Side-chain swaps in an antibody against 7,8-dihydroneopterin aldolase

The target is 7,8-dihydroneopterin aldolase from Bacteroidota, and the binder is an antibody Fv with a heavy chain (HC) and a light chain (LC), each numbered sequentially. All structures and binding effects here are computed rather than measured.

Target sequence: MQITIKLKKMRFYAYHGLLPQERITGNNFVVEIIFTADVARSLESDNVDDTINYAAVYNLVKAEMAKPSRLLEHVAGRIFSKIKASFPEITSLKVALAKLNPPVGGEVDASEVIITDNGHPQL

Starting design: VH: EVQLQESGPSLVKPSQTLSLTCSVTGDSISIYGWSWIRKFPGNKLEYMGYILRSGSTYYHPSLKSRISITRDTSKNQHYLQLSSVTTEDTATYYCANYWGDYWGEGTLVTVSA VL: DIVLTQSPATLSVTPGDSVSLSCRASQSIYMSLHWYQQKSHESPRLLIKYVDIRLSGIPSRFSGSGSGTDFTLSINSVETEDFGMYFCQQAFNYPYTFGGGTKLEIK

The two are predicted to dock like this:
């Protein structure tokens, strides 16, 4: 059984950025996670042990967002890797990490890094 | 503990189909995805493909027309078939679980006239 | 296909030396890089997954680092049982691919 789960628009205040002032004053970030899992029985059994605990996924994201990095790709990469390692049932994963109101010298609502594996390429 | 063992012919003639069995003990094969990897002379490894717990299969694009990975949960076995072999298919063949933490011992298959 | 280039091809050392093995990817694979060991007449053994997560039972002298395209396996104080082949493997995009390997041998 393949199921898809989304954790939509998880909001964090965090200190990632290339500019030193970003690592001091911080920014608002939004994380979105979409994953597909290869699960056997969750839709039939109503047993939490037969499915992915998405609260545990959230806590992994929270822990990684608390560790400052210069590059958003590095943060998104850590989130991606920790989720894949902690939940072997996940067969495809998308991590979207957005910095709101980025300091780019113009009016931009967000800059966003998206990491997606190809999980299940076309047969 | 989970143990994997490959079995099948050690010698196959060109144009024939190579058929290998992976026998699994210590756990049900239904709880894992399963992969086949081969090691060529010269230590080159190739990830041939896998079958997930859902039954979905994924094959290396260069093998897609010739490869089949299947399973039989009642026998606790999964299988590799590689059709139309040539001498370039000579390799040591390994079965493994999809995540790579359990491996079989490997079996050398030589393709020769 | 994502190409992994390992260097050096051979690394000759004395037990007790500390060494670093390199793996470079042809495109960013973020942190989706695994390290395998294969000793003579044995099957591959997964040492480290996702760059720096050591599997249970793997000695702490093995560690991994890197992200993006450049990755390193470090062995602090090589022991005699560590000699053999080391392969990196990417698990970011299918088809999954292996590097060409580094042979760690006794000097």

In the starting design, the LC lies against a target helix at Gly77, Phe80, Ser81, Lys84 and Ala85, reaching the strand residue Ile115 and the loop residues Asn118 and Pro121. The HC uses CDR-H2 to meet the target's Asp38, Thr91, His120 and Pro121, and CDR-H3 to meet Pro88. Residues labelled HC or LC belong to the binder, and all others to the target.

1. Consider LC methionine 31 to phenylalanine, in CDR-L1, where the methionine packs against Ser81 and hydrogen-bonds to it through its own backbone. Relative to the starting design, predicted affinity is raised. The hydrogen bond goes, but the ring lies across His74, Gly77, Arg78 and Ser81. Glycine has no side chain, so Gly77 probably leaves an open patch of helix that suits a flat ring. The swap is carried forward.

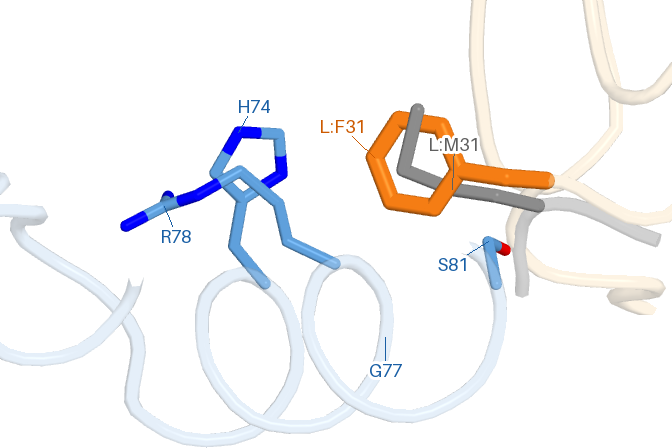
LC methionine 31 to phenylalanine beside His74, Gly77, Arg78 and Ser81, with the old side chain gray, the new one orange and target residues blue. Only one of the repeated predictions is pictured each time, with dashes for its possible hydrogen bonds; the text goes by what most predictions agree on, which may be fewer bonds.

2. This candidate combines LC tyrosine 30 to asparagine, LC tyrosine 50 to arginine and LC phenylalanine 92 to tyrosine. The first of the old rings touches Gly77 and Ile115; the second Ser81, Lys84 and Ala85; and the third Phe80 and Ile115. The predicted outcome, against the best design so far, is a large loss. The complex cannot be placed reliably, so the new contacts are unknown. Lost aromatic packing or a positive charge near Lys84 could contribute, but no single swap can be blamed.

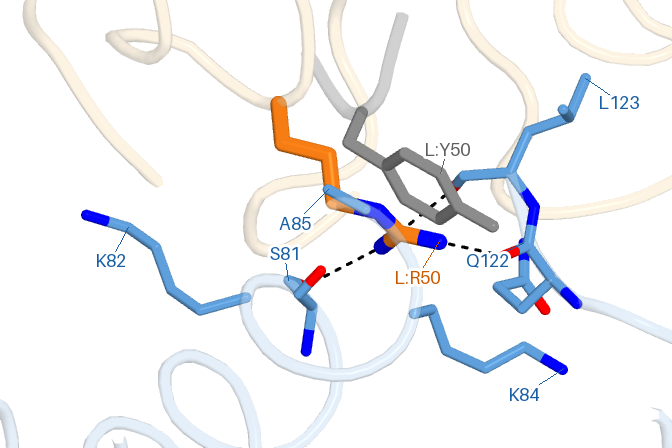
LC tyrosine 50 to arginine, with target residues including Ser81, Lys84 and Ala85.

3. If we introduce LC phenylalanine 31 to serine, replacing the ring that spans His74, Gly77, Arg78 and Ser81, we can expect much looser binding than in the best design so far. No dependable bound arrangement emerges. Serine is presumably too small and polar to cover this stretch of helix.

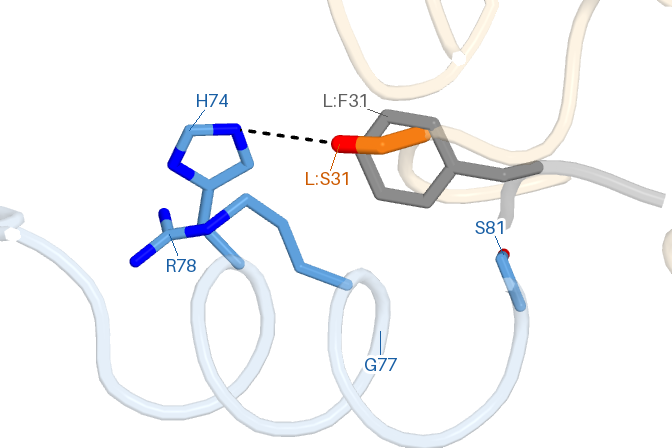
LC phenylalanine 31 to serine, with the target's His74, Gly77, Arg78 and Ser81.

4. Next door, LC Tyr30 rests on Gly77 and Ile115. In terms of predicted binding, LC tyrosine 30 to arginine is a long step backward from the best design so far. The binder's position becomes uncertain. This nonpolar patch likely suits a ring better than a flexible, charged side chain, which is costly to pull out of water.

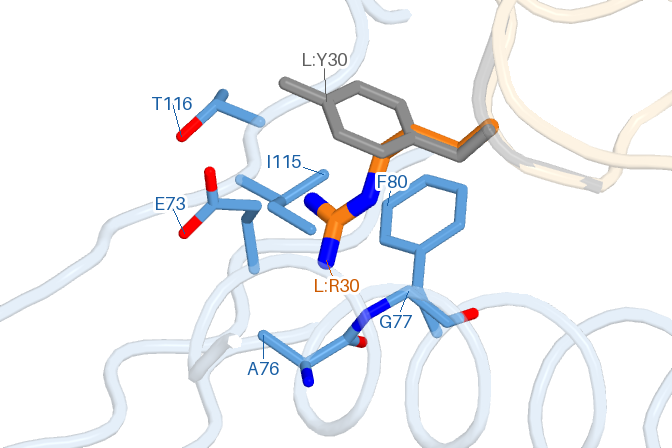
LC tyrosine 30 to arginine, laid onto the earlier design's pose near the target's Gly77, Phe80 and Ile115.

5. Consider HC tyrosine 58 to aspartate, LC tyrosine 50 to histidine and LC phenylalanine 92 to aspartate together. HC Tyr58 leans on Pro121, LC Tyr50 on Ser81, Lys84 and Ala85, and LC Phe92 on Phe80 and Ile115. Relative to the best design so far, predicted affinity is sharply lowered, with no trustworthy structure to inspect. Carboxylates are poor partners for proline, phenylalanine and isoleucine, which may explain the loss, though the three effects cannot be separated.

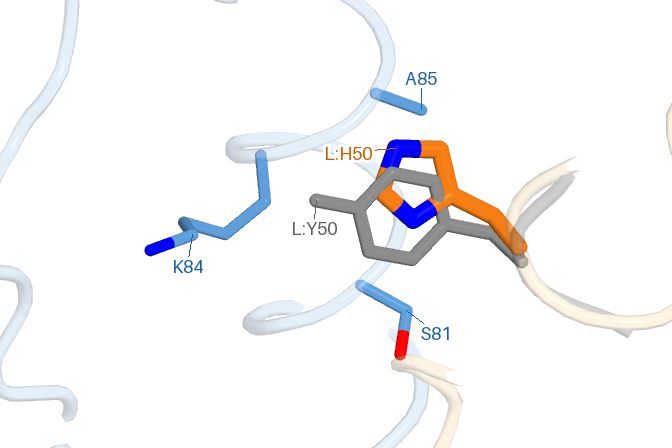
LC tyrosine 50 to histidine, laid onto the earlier design's pose by the target's Ser81, Lys84 and Ala85.

6. Here the swaps are HC arginine 53 to asparagine, HC serine 54 to leucine and LC tyrosine 94 to leucine. Both HC residues hydrogen-bond to Asp38, with the arginine adding a salt bridge and the serine also touching Met1. The backbone of LC Tyr94 bonds to Asn118. The computed outcome, compared with the best design so far, is a heavy loss. How this candidate would sit is unclear. Disturbing the polar network around Asp38 is a plausible cause, but the LC swap may share the responsibility.

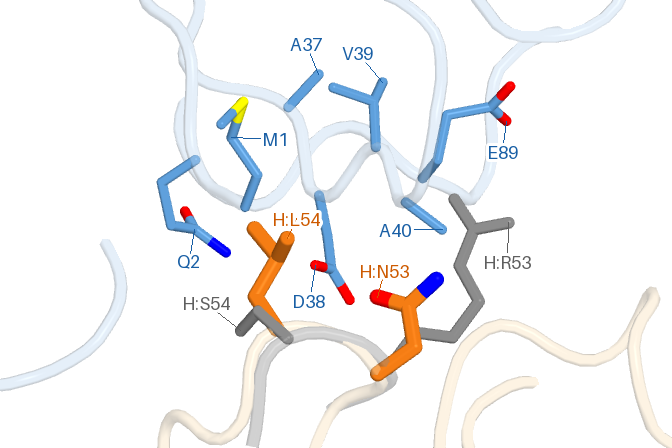
HC serine 54 to leucine and HC arginine 53 to asparagine, laid onto the earlier design's pose near the target's Met1, Asp38 and Glu89.

7. In CDR-H2, HC Leu52 nestles against Asp38, Thr91 and His120. If we introduce HC leucine 52 to serine, the prediction is far looser binding than in the best design so far. No convincing complex results. The leucine probably fills the space between these residues, and a serine would leave a gap.

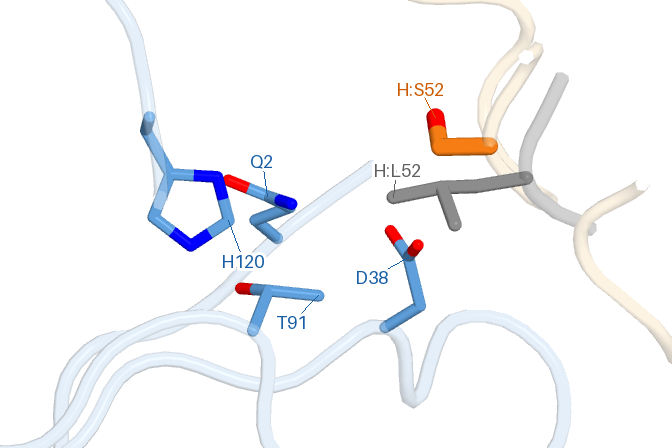
HC leucine 52 to serine, with the target's Gln2, Asp38, Thr91 and His120.

8. HC Tyr50 both packs against His120 and hydrogen-bonds to it. In terms of predicted binding, HC tyrosine 50 to phenylalanine is neither a gain nor a loss relative to the best design so far. The new ring makes no lasting target contact, and HC Tyr98 also loses touch with His120. These contacts apparently contribute little overall, perhaps because water serves the histidine about as well as the hydroxyl does. The tyrosine stays.

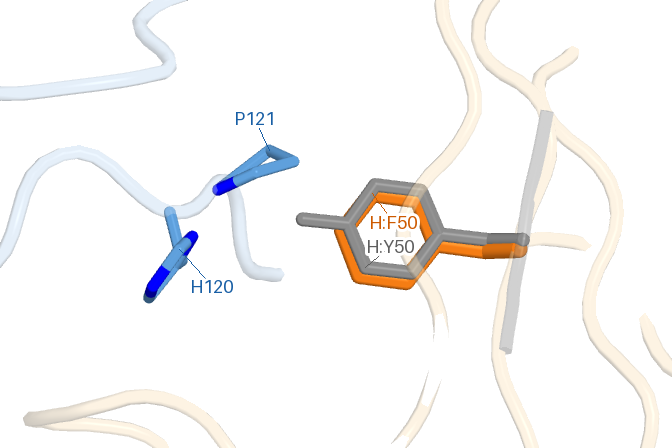
HC tyrosine 50 to phenylalanine, beside the target's His120 and Pro121.

9. Consider HC tyrosine 50 to lysine, LC phenylalanine 31 to tyrosine and LC phenylalanine 92 to leucine. The old residues meet, respectively, His120, the helix around Gly77, and the pair Phe80 and Ile115. Relative to the best design so far, predicted affinity is greatly lowered, and the binding geometry is left in doubt. A buried lysine, a crowded hydroxyl or reduced cover over Phe80 could each be responsible.

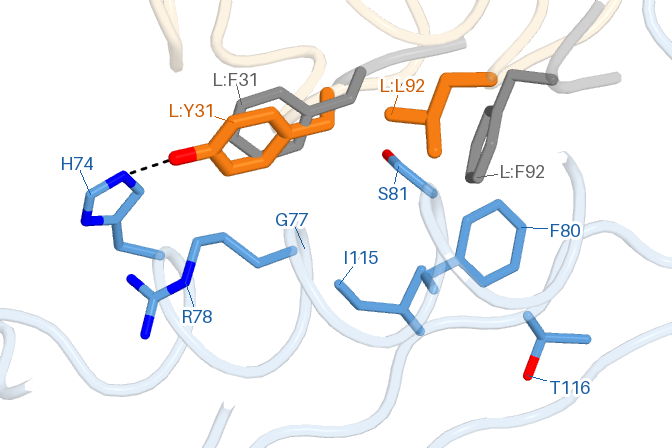
LC phenylalanine 31 to tyrosine and LC phenylalanine 92 to leucine, with target residues including Gly77, Phe80, Ser81 and Ile115.

10. In CDR-L3, LC Asn93 lies against Asn118 and hydrogen-bonds to its backbone. The predicted outcome for LC asparagine 93 to glycine, against the best design so far, is a large loss. The antibody has no well-defined position on the target. Glycine removes the bonding amide and may also make the loop floppier.

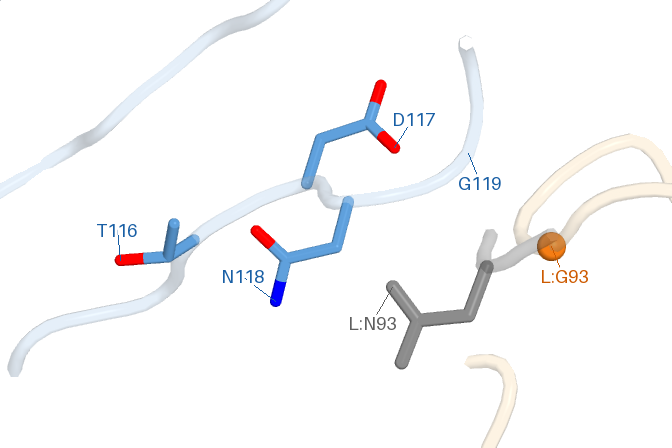
LC asparagine 93 to glycine, by the target's Thr116, Asp117, Asn118 and Gly119.

11. In CDR-H3, HC Tyr98 packs against His120. If we introduce HC tyrosine 98 to arginine, we can expect much tighter binding than in the best design so far. The arginine leaves His120 and hydrogen-bonds to the backbone of Pro88. Its long side chain, tipped with hydrogen-bond donors, seems well suited to reaching that carbonyl, and candidate 8 already suggested that the old contact is dispensable. The swap is carried forward.

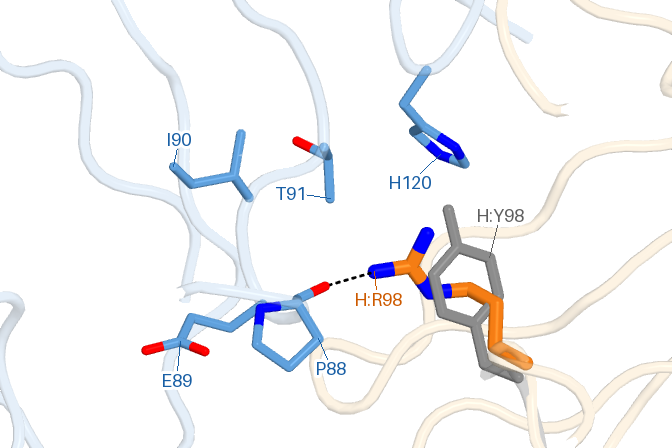
HC tyrosine 98 to arginine, with the target's Pro88, Glu89, Ile90, Thr91 and His120.

12. This candidate combines HC isoleucine 29 to valine, HC tryptophan 99 to glutamine and LC tyrosine 94 to threonine. HC Ile29 has no regular target contact, while HC Trp99 packs on Pro88 and bonds to its backbone. LC Tyr94 touches Asn118, Gly119 and Pro121, with a backbone hydrogen bond to Asn118. In terms of predicted binding, the set is an improvement over the best design so far. The valine stays clear of the target, the glutamine keeps only the Pro88 packing, and the threonine trades its predecessor's packing for a side-chain hydrogen bond to Asn118 while retaining the backbone one. Elsewhere, HC Tyr32 settles onto Pro88 and Glu89, and HC Ser54 gains a bond to Asp38. HC Arg53 loses its salt bridge and holds Asp38 only through its own backbone. The new polar contacts may help, but no swap earns the credit alone. All three are carried forward.

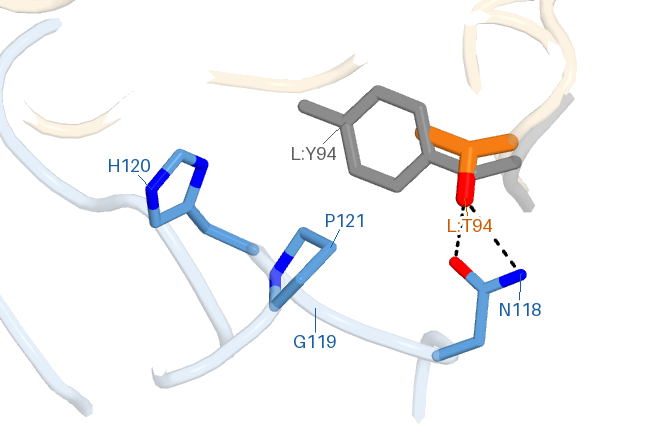
LC tyrosine 94 to threonine, with the target's Asn118, Gly119, His120 and Pro121.

13. Consider LC phenylalanine 31 to leucine, at the ring covering His74, Gly77, Arg78 and Ser81. Relative to the best design so far, predicted affinity is lowered. Leucine touches Arg78 and Ser81 and restores the backbone bond to Ser81, while HC Ser54 picks up Met1. However, His74 and Gly77 drop out, suggesting that broad coverage of the helix matters more than that bond.

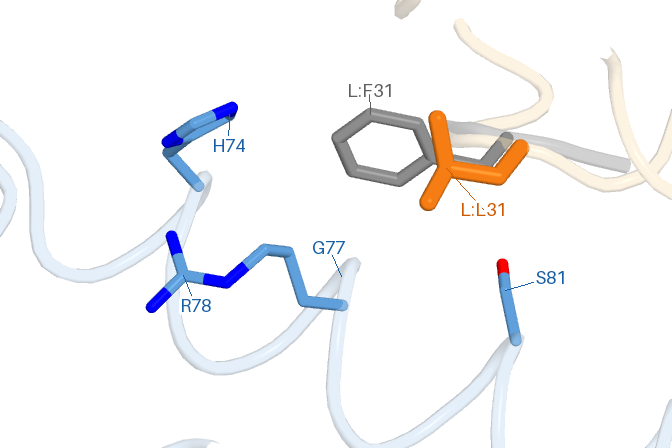
LC phenylalanine 31 to leucine, with the target's His74, Gly77, Arg78 and Ser81.

14. HC Ser30, in CDR-H1, makes no consistent target contact. The predicted outcome for HC serine 30 to leucine, against the best design so far, is a wash. The leucine also stays off the target, so its extra bulk presumably has nothing to bury. HC Arg53 regains a bond to the Asp38 backbone without evident benefit, and the serine is retained.

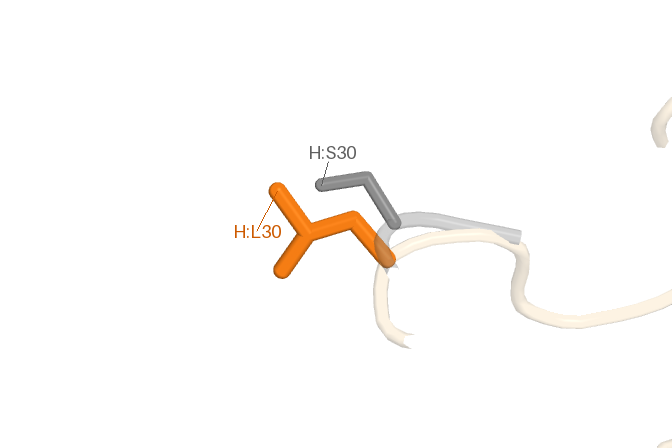
HC serine 30 to leucine, with no target residue close enough to be drawn.

15. Take LC phenylalanine 31 to methionine, LC leucine 55 to glutamate and LC threonine 94 to tyrosine together. LC Phe31 covers the helix, LC Leu55 has no stable target contact, and LC Thr94 bonds to Asn118 through backbone and side chain. If we introduce all three, we can expect looser binding than in the best design so far. The methionine reaches only Arg78, and the glutamate finds no partner. The tyrosine touches Gly119 and keeps the backbone bond to Asn118, but the side-chain bond is gone. Reduced helix coverage fits candidates 1 and 13, although the other swaps may contribute.

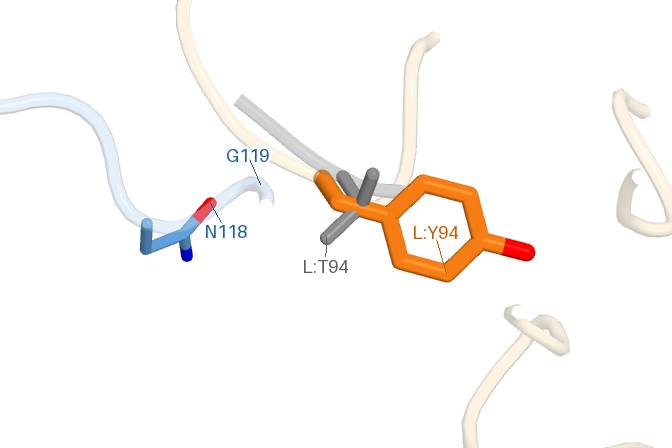
LC threonine 94 to tyrosine, beside the target's Asn118 and Gly119.

The best design overall is candidate 12, with a confidently modelled interface and far stronger predicted binding than the start. It carries HC Val29, HC Arg98, HC Gln99, LC Phe31 and LC Thr94.

Final design: VH: EVQLQESGPSLVKPSQTLSLTCSVTGDSVSIYGWSWIRKFPGNKLEYMGYILRSGSTYYHPSLKSRISITRDTSKNQHYLQLSSVTTEDTATYYCANRQGDYWGEGTLVTVSA VL: DIVLTQSPATLSVTPGDSVSLSCRASQSIYFSLHWYQQKSHESPRLLIKYVDIRLSGIPSRFSGSGSGTDFTLSINSVETEDFGMYFCQQAFNTPYTFGGGTKLEIK

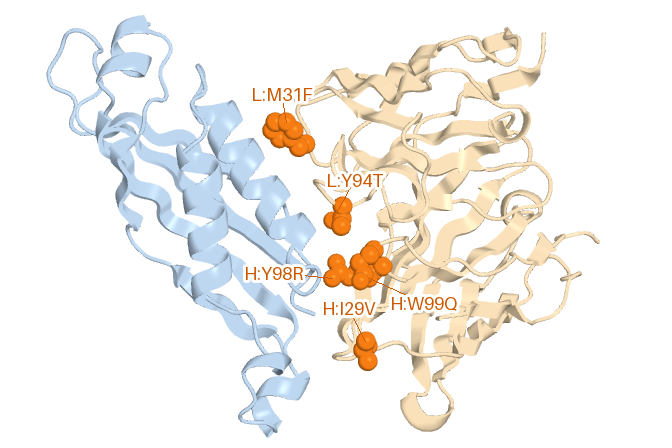
The whole final complex, with the target pale blue, the binder pale orange and the side chains that differ from the start as orange spheres.

On this target, the predictions favor aromatic cover over the helix and neighboring strand: phenylalanine at LC 31 across His74 to Ser81, and tyrosine at LC 30 over Gly77 and Ile115. They also favor a space-filling leucine at HC 52, an arginine at HC 98 to reach the Pro88 backbone, and an asparagine at LC 93 to hold Asn118. The rings at LC 50, LC 92 and HC 58, the Asp38 partners at HC 53 and HC 54, and the polar residues at HC 99 and LC 94 look worth keeping, though they are tested only in combinations. The HC Tyr50 hydroxyl, the HC Arg53 salt bridge and the choice of serine or leucine at HC 30 appear less important. The predictions argue against shrinking LC 31 or HC 52, stripping the side chain from LC 93, and putting charge against the nonpolar surface around Ile115.